# Interface mutants of a minibinder against a putative glycosyl hydrolase

The starting design is a 76-residue minibinder that rests two helices against a putative glycosyl hydrolase.

Target sequence: MAFQEAVEIVLKHEGGYVNDPKDPGGETNFGISKKAFPDVDIKNLTRSDAIKIYYDHYWKLSKVEILPESLWNIYFDMAVNMGKRRACKILQQACNHKNKEKIEVDGLLGINTANASKFVEAERVRSFRVRYYADLVSRKPTLDKFWFGWYRRALST

Starting binder sequence: NNKTPLELERDRLEKDLADANAPIAMAEAEIAASGDSENRGDLRDMRYLIAEKAKQRAFALHETREKMREAARRGQ

This is the structural model for those sequences.
């Protein structure tokens, strides 16, 4: 149930089949790319097949379920959007902003991060997600065209 | 000037998709030159994020082109 809610949020941001030669990821369907999944038949991928990939590759491997349920939607969306290492670093930074006891910001979701995350609000995590996008665009102004879309995605979780 | 809203949206999306490629190429060059595993990780995270955006732009462009093809068929 909780995974189903989270994956539906992510799929709102993903489209159907496309094979644009200018897309560095190659063929994509439901946000699943040939470059990331070279053994998958992307063109014939069904929505239910894509949901299984999201469960097995993103949900399970990012360890979303060791976090409080209040963080599942935002953490899963971050893991899909920016990868599990960066998603975890953002969570850890938010935890350190909330808690007196600091944890290492190493991008590894383990017991110390899971324990620290019990006290952090999803809104605080979202604010650090937005900060990451803002810092990135500030350092690399050529990315400014993506800023508003990233901001809106952060606020939709 | 006399382009339809769909034609304007297509043009914008084509530019946006093409503009994603340069930051990706820069990130890949920086990754290849990197010797520090932490800096390399940050660069890979950035490349991942940009590639995800390019994917979304490619699909939006495909959708816009499909709407244009459908409109052309109805105009016959």
């Amino acid at each position: 149930m909780a995974f189903q809610e989270a994956v539906e949020i992510v799929l709102k941001h993903e489209g159907g089949y496309v094979n644009d030669p200018k897309d560095p990821g190659g063929e994509t369907n439901f946000g699943i790319s040939k470059k990331a999944f070279p053994d998958v038949d992307i063109k014939n991928l069904t929505r239910s097949d894509a949901i299984k990939i999201y469960y097995d590759h993103y949900w399970k491997l990012s360890k979303v379920e060791i976090l409080p349920e209040s963080l599942w939607n935002i953490y899963f969306d971050m893991a899909v959007n920016m990868g599990k290492r960066r998603a975890c670093k953002i969570l850890q930074q938010a935890c350190n902003h909330k808690n007196k006891e600091k944890i290492e910001v190493d991008g590894l979701l383990g017991i110390n991060t899971a324990n620290a995350s019990k006290f952090v609000e999803a809104e605080r995590v979202r604010s650090f997600r937005v900060r990451y996008y803002a810092d990135l665009v500030s350092r690399k102004p050529t990315l400014d065209k993506f800023w508003f879309g990233w901001y809106r995605r952060a606020l939709s979780t | 000037n006399n382009k339809t809203p769909l034609e304007l949206e297509r043009d914008r999306l084509e530019k946006d998709l093409a503009d994603a490629n340069a930051p990706i190429a820069m990130a890949e060059a920086e990754i290849a030159a990197s010797g520090d595993s932490e800096n390399r990780g940050d660069l890979r995270d950035m490349r991942y994020l940009i590639a995800e955006k390019a994917k979304q732009r490619a699909f939006a462009l495909h959708e816009t082109r499909e709407k244009m093809r459908e409109a052309a068929r109805r105009g016959q």

Helix 2 supplies most of the interface. Near its beginning, binder residues E38, D42 and D45 face a basic patch formed by target R85, R86 and K89. In its middle, Y48 and L49 lie beside target N81, and K53 rests on target F146 and W150. Its far end follows the target loop that includes E14, V18 and D20. Helix 1 adds contacts with target K22, P24, K140, L143 and K145.

All structures here are models, and the changes in binding are computed estimates that no experiment has tested. Each mutant is built on and compared with the parent sequence, meaning the best design up to that point. Mutations always refer to binder positions.

## The central contacts and their margins

L49F enlarges a helix 2 leucine that sits against target N81, Y133 and W150. The mutant is expected to be a far weaker binder, and it cannot be placed reliably on the target. The space among these residues probably suits a branched aliphatic side chain but not a rigid aromatic ring. L49 stays.

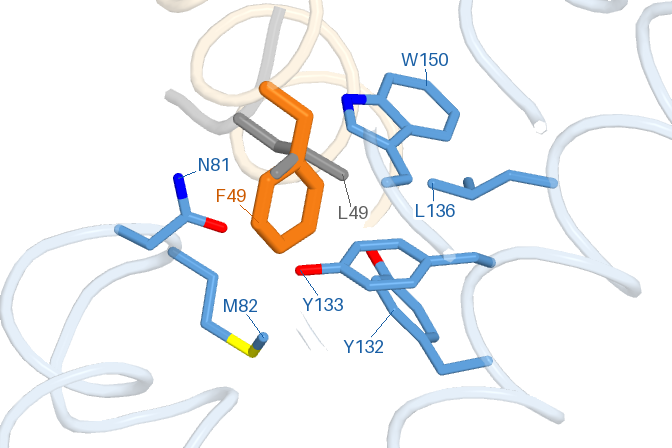
L49F among target N81, Y132, Y133 and W150, with the old side chain in gray, the new one in orange and target residues in blue. In every panel, a dashed line is a polar contact in that particular model; a bond that most other predictions lack is treated as absent in the text.

M26E+A27T changes two neighbors on helix 1, neither of which has a consistent contact with the target. The pair is predicted to boost binding and enters the parent sequence. E26 forms a salt bridge with target K140, while T27 finds no regular partner and binder I24 and A54 lose contact with target P24. The new charge pair is the likeliest source of the gain, although neither mutation is tested alone.

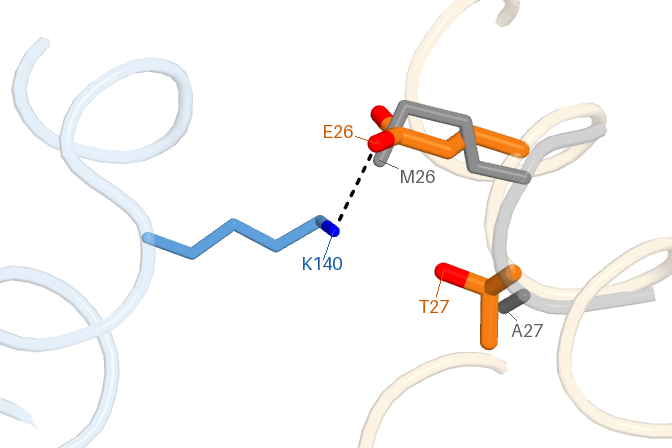
M26E+A27T, shown with target K140.

Q56N shortens a helix 2 glutamine that only grazes target H13 and R153. Predicted binding is essentially unchanged, so Q56 is kept. N56 remains at the fringe of those residues and target E14. Elsewhere, binder K55 pairs with target E14 and binder A54 returns to target P24, but binder K15 approaches the like charge of target K145. These small shifts may offset one another.

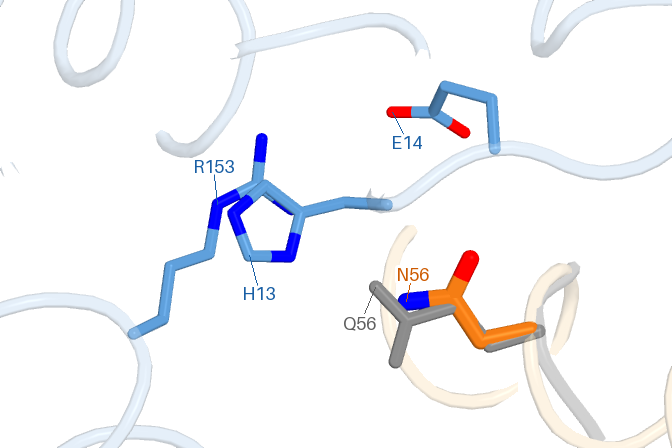
Q56N beside target H13, E14 and R153.

## The basic surfaces around target R85 and K140

T27D+D45Q adds an acid at a position without regular target contacts and removes one that lies against target R85 and R86, forming salt bridges with both. This mutant is predicted to bind far more weakly and is set aside. No dependable bound arrangement emerges. Loss of the charge between the two arginines is a plausible cause, though a contribution from D27 cannot be excluded.

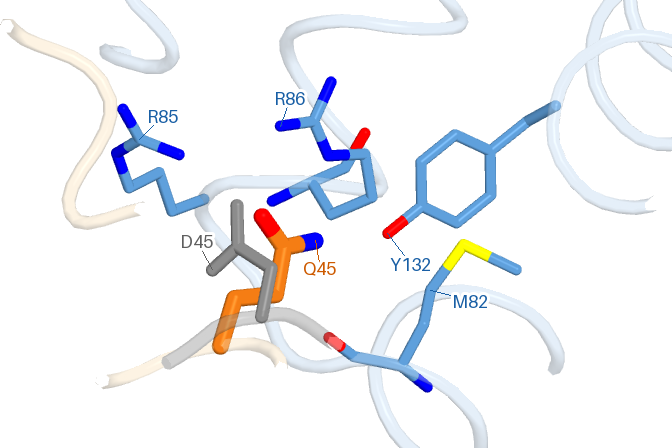
D45Q laid onto the parent's pose, with target M82, R85, R86 and Y132.

In E30K+R57K, the original glutamate pairs with target K140 and the original arginine leans on target F146. The combination is predicted to diminish binding sharply, and both residues stay as they were. The mutant's position on the target is uncertain. Turning an attraction to K140 into a repulsion could explain the loss, as could removing the flat guanidinium group from beside an aromatic ring, and the two effects cannot be separated.

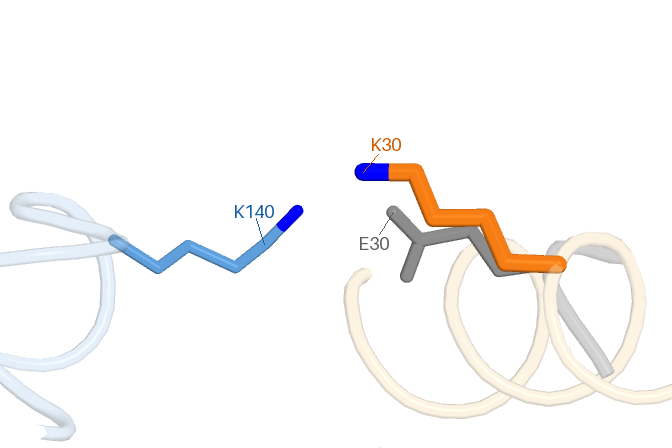
E30K next to target K140.

M46D places a short acid where methionine makes nonpolar contacts with target L136, K140 and L143. The result is expected to be a stronger binder, and D46 is carried forward. The aspartate still touches L136, and it adds a salt bridge to target R139 and hydrogen bonds to target Y132, including one through the backbone. On helix 1, D16 also engages target K145 and F146. A site bordered by a tyrosine and an arginine seems to reward a polar, charged partner more than a purely hydrophobic one.

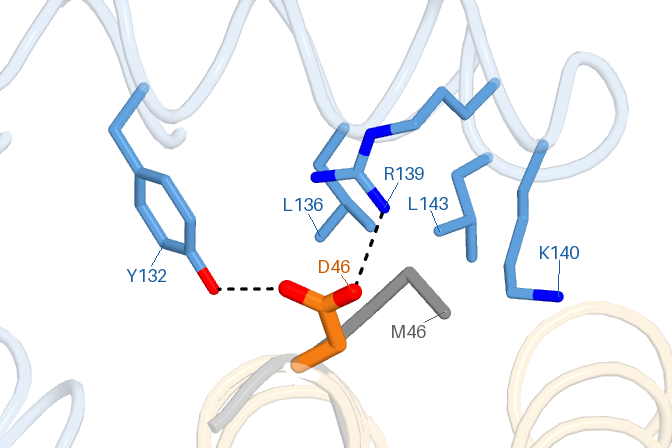
M46D among target Y132, L136, R139, K140 and L143.

R10E+E38D reverses the charge of a helix 1 residue with no lasting target contact and shortens the glutamate that bridges to target R85 and K89. The mutant is predicted to bind more weakly and is dropped. E10 has no regular partner either, D38 only skims R85, and binder D45 loses its close packing with that arginine. The shorter reach of aspartate may matter, but so may the charge reversal at position 10, and the contacts do not settle the cause.

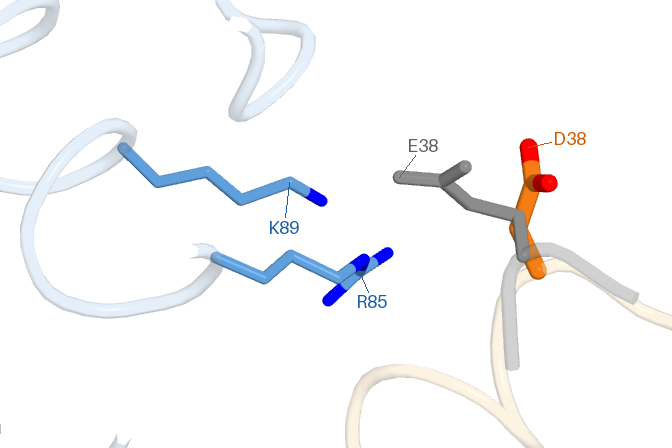
E38D with target R85 and K89.

## The target surface from H13 to G31

Q56F puts an aromatic ring in place of a glutamine that, in the current parent sequence, hydrogen bonds to the backbone of target H13. It is predicted to diminish binding greatly and is not retained. F56 makes only glancing contact with H13, and binder D16 comes away from target F146. Since the small, polar N56 is tolerated without that hydrogen bond, the penalty more likely comes from placing a bulky hydrophobic group at a polar edge.

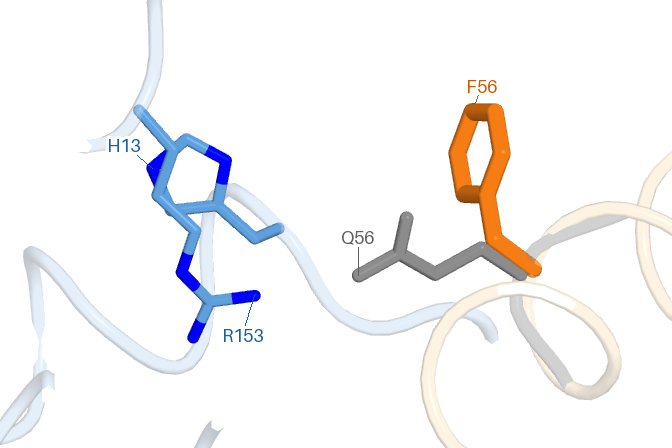
Q56F near target H13 and R153.

K55R keeps the positive charge of a lysine that touches target T28 and hydrogen bonds to the backbone of target G31. Binding is expected to stay about the same, and K55 remains. The arginine preserves the T28 contact without the hydrogen bond, which suggests that this bond contributes little on its own.

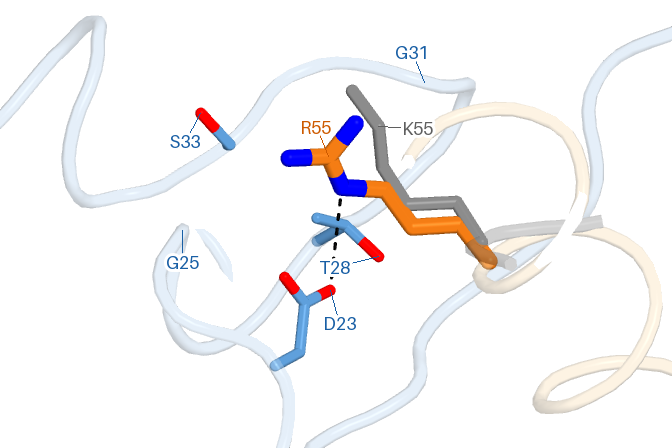
K55R with target D23, G25, T28, G31 and S33.

## The arginine patch and the aromatic pair

D42P+K53R alters two parts of helix 2. D42 forms salt bridges with target R85, R86 and K89, while K53 lies across target F146 and W150. A far weaker binder is expected, so the parent sequence stands. The model offers no trustworthy placement for this mutant. Proline removes the charge and lacks the backbone NH used in helical hydrogen bonding, which makes it the main suspect, but the larger side chain at position 53 may also contribute.

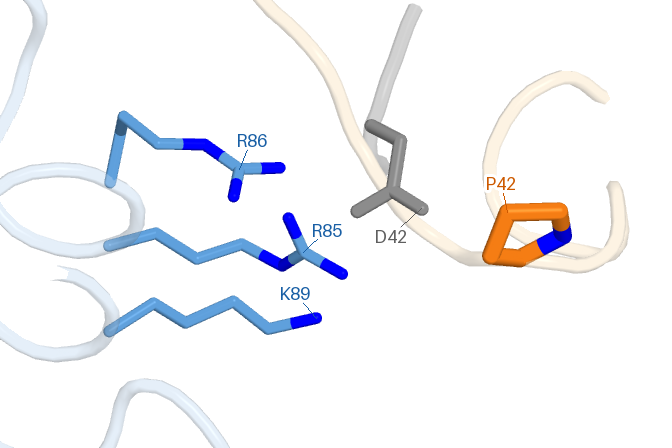
D42P laid onto the parent's pose, with target R85, R86 and K89.

D45N swaps the aspartate held between target R85 and R86 for a neutral amide of nearly the same shape. The mutant is predicted to bind much more weakly, and D45 is kept. The binder shifts on the target, leaving N45 without a stable partner. Binder D46 loses its backbone hydrogen bond to target Y132, and binder Y48 and E52 lose contact with target G83 and N81, respectively. Because size hardly changes, the negative charge appears to be what holds this part of the helix in place.

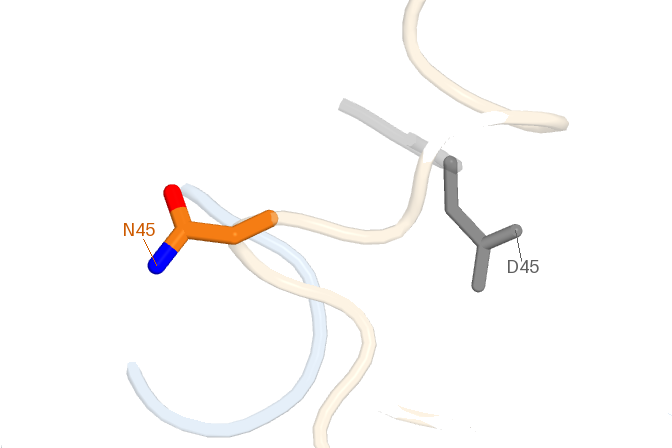
D45N, with the parent binder laid onto the mutant's pose.

E38V+K53Q removes two charges, those of the glutamate paired with target R85 and K89 and the lysine resting on target F146 and W150. Little change in binding is predicted, and neither mutation is adopted. V38 only brushes R85, and binder D45 packs less closely against that arginine. Q53 keeps both aromatic contacts and adds a hydrogen bond to W150. Either that bond compensates, or the salt bridges at position 38 are dispensable. Their loss is therefore not a sure explanation for the R10E+E38D result.

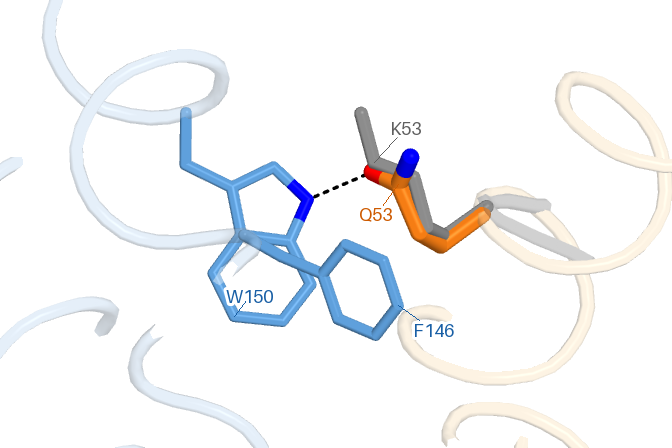
K53Q against target F146 and W150.

## The edges at target H13 and L143

Q56T introduces a small, branched polar residue where glutamine hydrogen bonds to the backbone of target H13. The mutant is expected to bind about as well as the parent sequence, which keeps Q56. T56 has only marginal contact with H13. As with asparagine, a small polar side chain seems acceptable here even without the hydrogen bond.

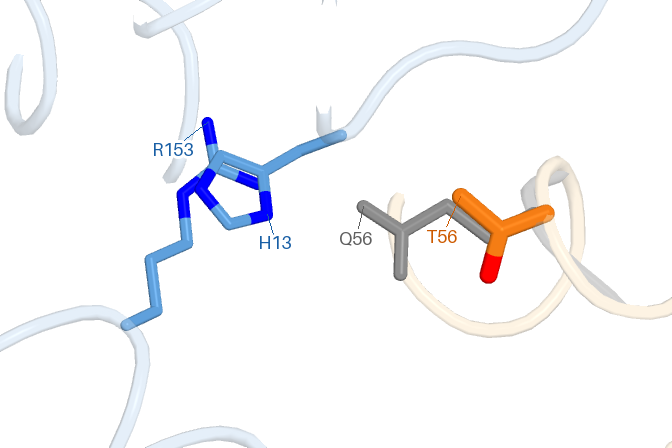
Q56T near target H13 and R153.

P23A replaces a proline within helix 1 that contacts target L143. This mutant is predicted to bind more tightly and becomes the parent sequence. A23 keeps the L143 contact, and the other changes are spread across the interface. Binder K55 and A58 settle against target G31 and D23, and binder R65 pairs with target D20. Binder K15 moves away from the like charge of target K145, while binder D19 and L49 lose packing with target K145 and L136, respectively. Alanine probably allows a more regular helix, which may help the whole binder seat itself.

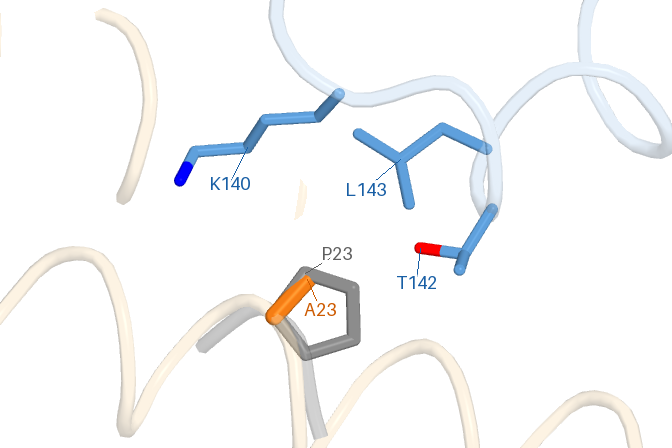
P23A beside target K140, T142 and L143.

## The middle of helix 2

D45M offers a long nonpolar side chain to target R85 and R86, which the aspartate both touches and pairs with by charge. The mutation is predicted to diminish binding severely and is not kept. M45 still lies against both arginines but cannot form salt bridges. Binder E38 also loses its bridges to target R85 and K89, and binder N21 loses its hydrogen bond to target K22. Together with the glutamine and asparagine mutants, this suggests that filling the site is no substitute for a carboxylate.

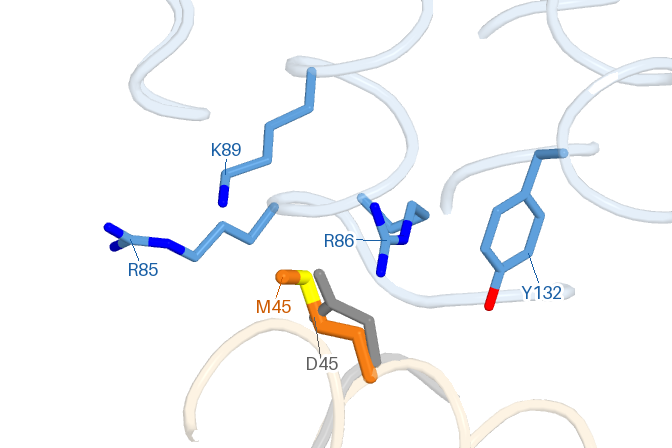
D45M with target R85, R86, K89 and Y132.

K53Q, now on its own, neutralizes the lysine lying across target F146 and W150. Predicted binding holds level, and K53 stays. Glutamine again contacts both rings and hydrogen bonds to W150, while binder D16 and A58 gain packing with target K145 and D20. Covering the rings may matter more than the charge at the tip of the side chain. The extra hydrogen bond brings no evident net gain, which hints that E38V needs little compensation in the earlier pair.

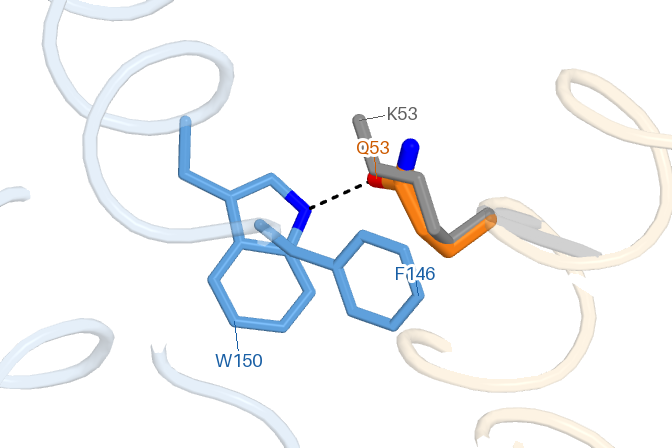
K53Q as a single mutation, with target F146 and W150.

## The loop around target K22 and the Y132 site

L17W+D46M enlarges a leucine that touches target K22 and restores methionine in place of the aspartate that engages target Y132, L136 and R139. The mutant is expected to be a weaker binder and is set aside. W17 spreads over target D20, K22 and D23. M46 contacts target L136, R139 and K140 but makes none of the aspartate's polar bonds. Binder N21 also loses its hydrogen bond to K22, and binder K55 loses packing with target T28 and G31. The earlier M46D result points to the reversion as a likely cause, leaving the effect of W17 itself unknown.

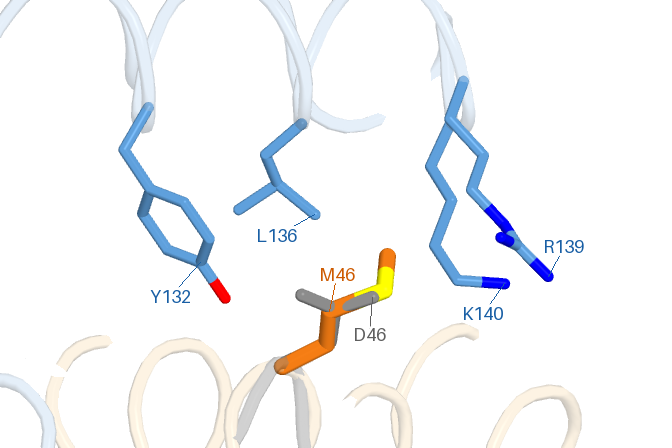
D46M among target Y132, L136, R139 and K140.

N21Y substitutes tyrosine for the helix 1 asparagine that hydrogen bonds to the backbone of target K22. No appreciable difference in binding is predicted, so N21 is retained. Y21 hydrogen bonds to target D20 and lies along target D20, K22, D23 and P24. Helix 2 adjusts as well: Q56 bonds to the backbone of target H13, A58 trades target D23 for V18, and K55 and H62 lose packing with target G31 and V18. The larger side chain seems to redistribute contacts along this loop without a net benefit.

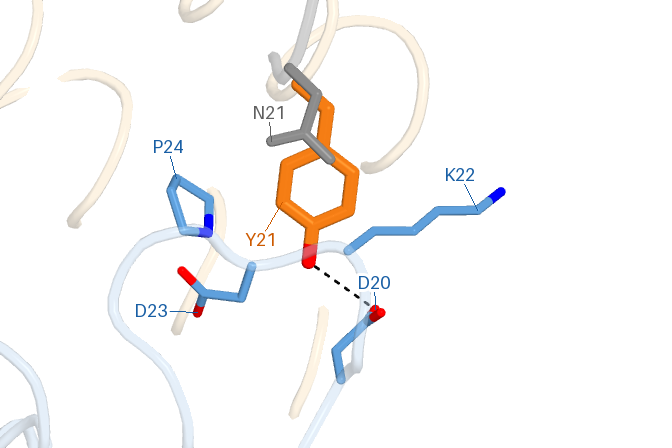
N21Y along target D20, K22, D23 and P24.

## The interface as a whole

The best design of the series carries P23A+M26E+A27T+M46D. It is predicted to bind far more tightly than the starting design, and its interface is modeled with confidence.

Best binder sequence: NNKTPLELERDRLEKDLADANAAIAETEAEIAASGDSENRGDLRDDRYLIAEKAKQRAFALHETREKMREAARRGQ

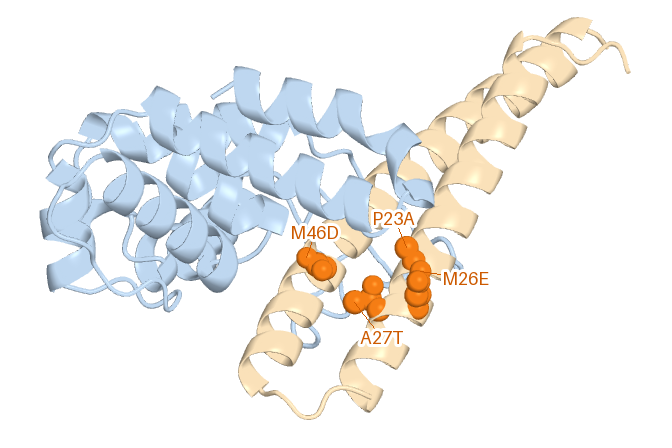
The whole complex, with the target in pale blue, the binder in pale orange and the side chains that differ from the start as orange spheres.

The predictions favor a helical binder that presents acids to the target's basic surfaces. The clearest requirement is D45 opposite target R85 and R86, where every mutant with a neutral replacement fares far worse. Aspartate is also preferred to methionine at binder position 46, beside target Y132 and R139. Binder D42 at the arginine patch and binder E26 and E30 at target K140 fit the same pattern, though their evidence comes from double mutants. The charge of binder E38 appears less important.

At the center, the models favor leucine at binder position 49 and a side chain at 53, lysine or glutamine, that can lie across target F146 and W150. Alanine is preferred to proline at position 23, and position 56 accepts glutamine, asparagine or threonine. They argue against neutralizing D45 and against phenylalanine at 49 or 56, and less directly against proline within helix 2 or a positive charge facing target K140. Larger aromatic residues along the target's K22 loop add contacts but show no predicted gain in binding.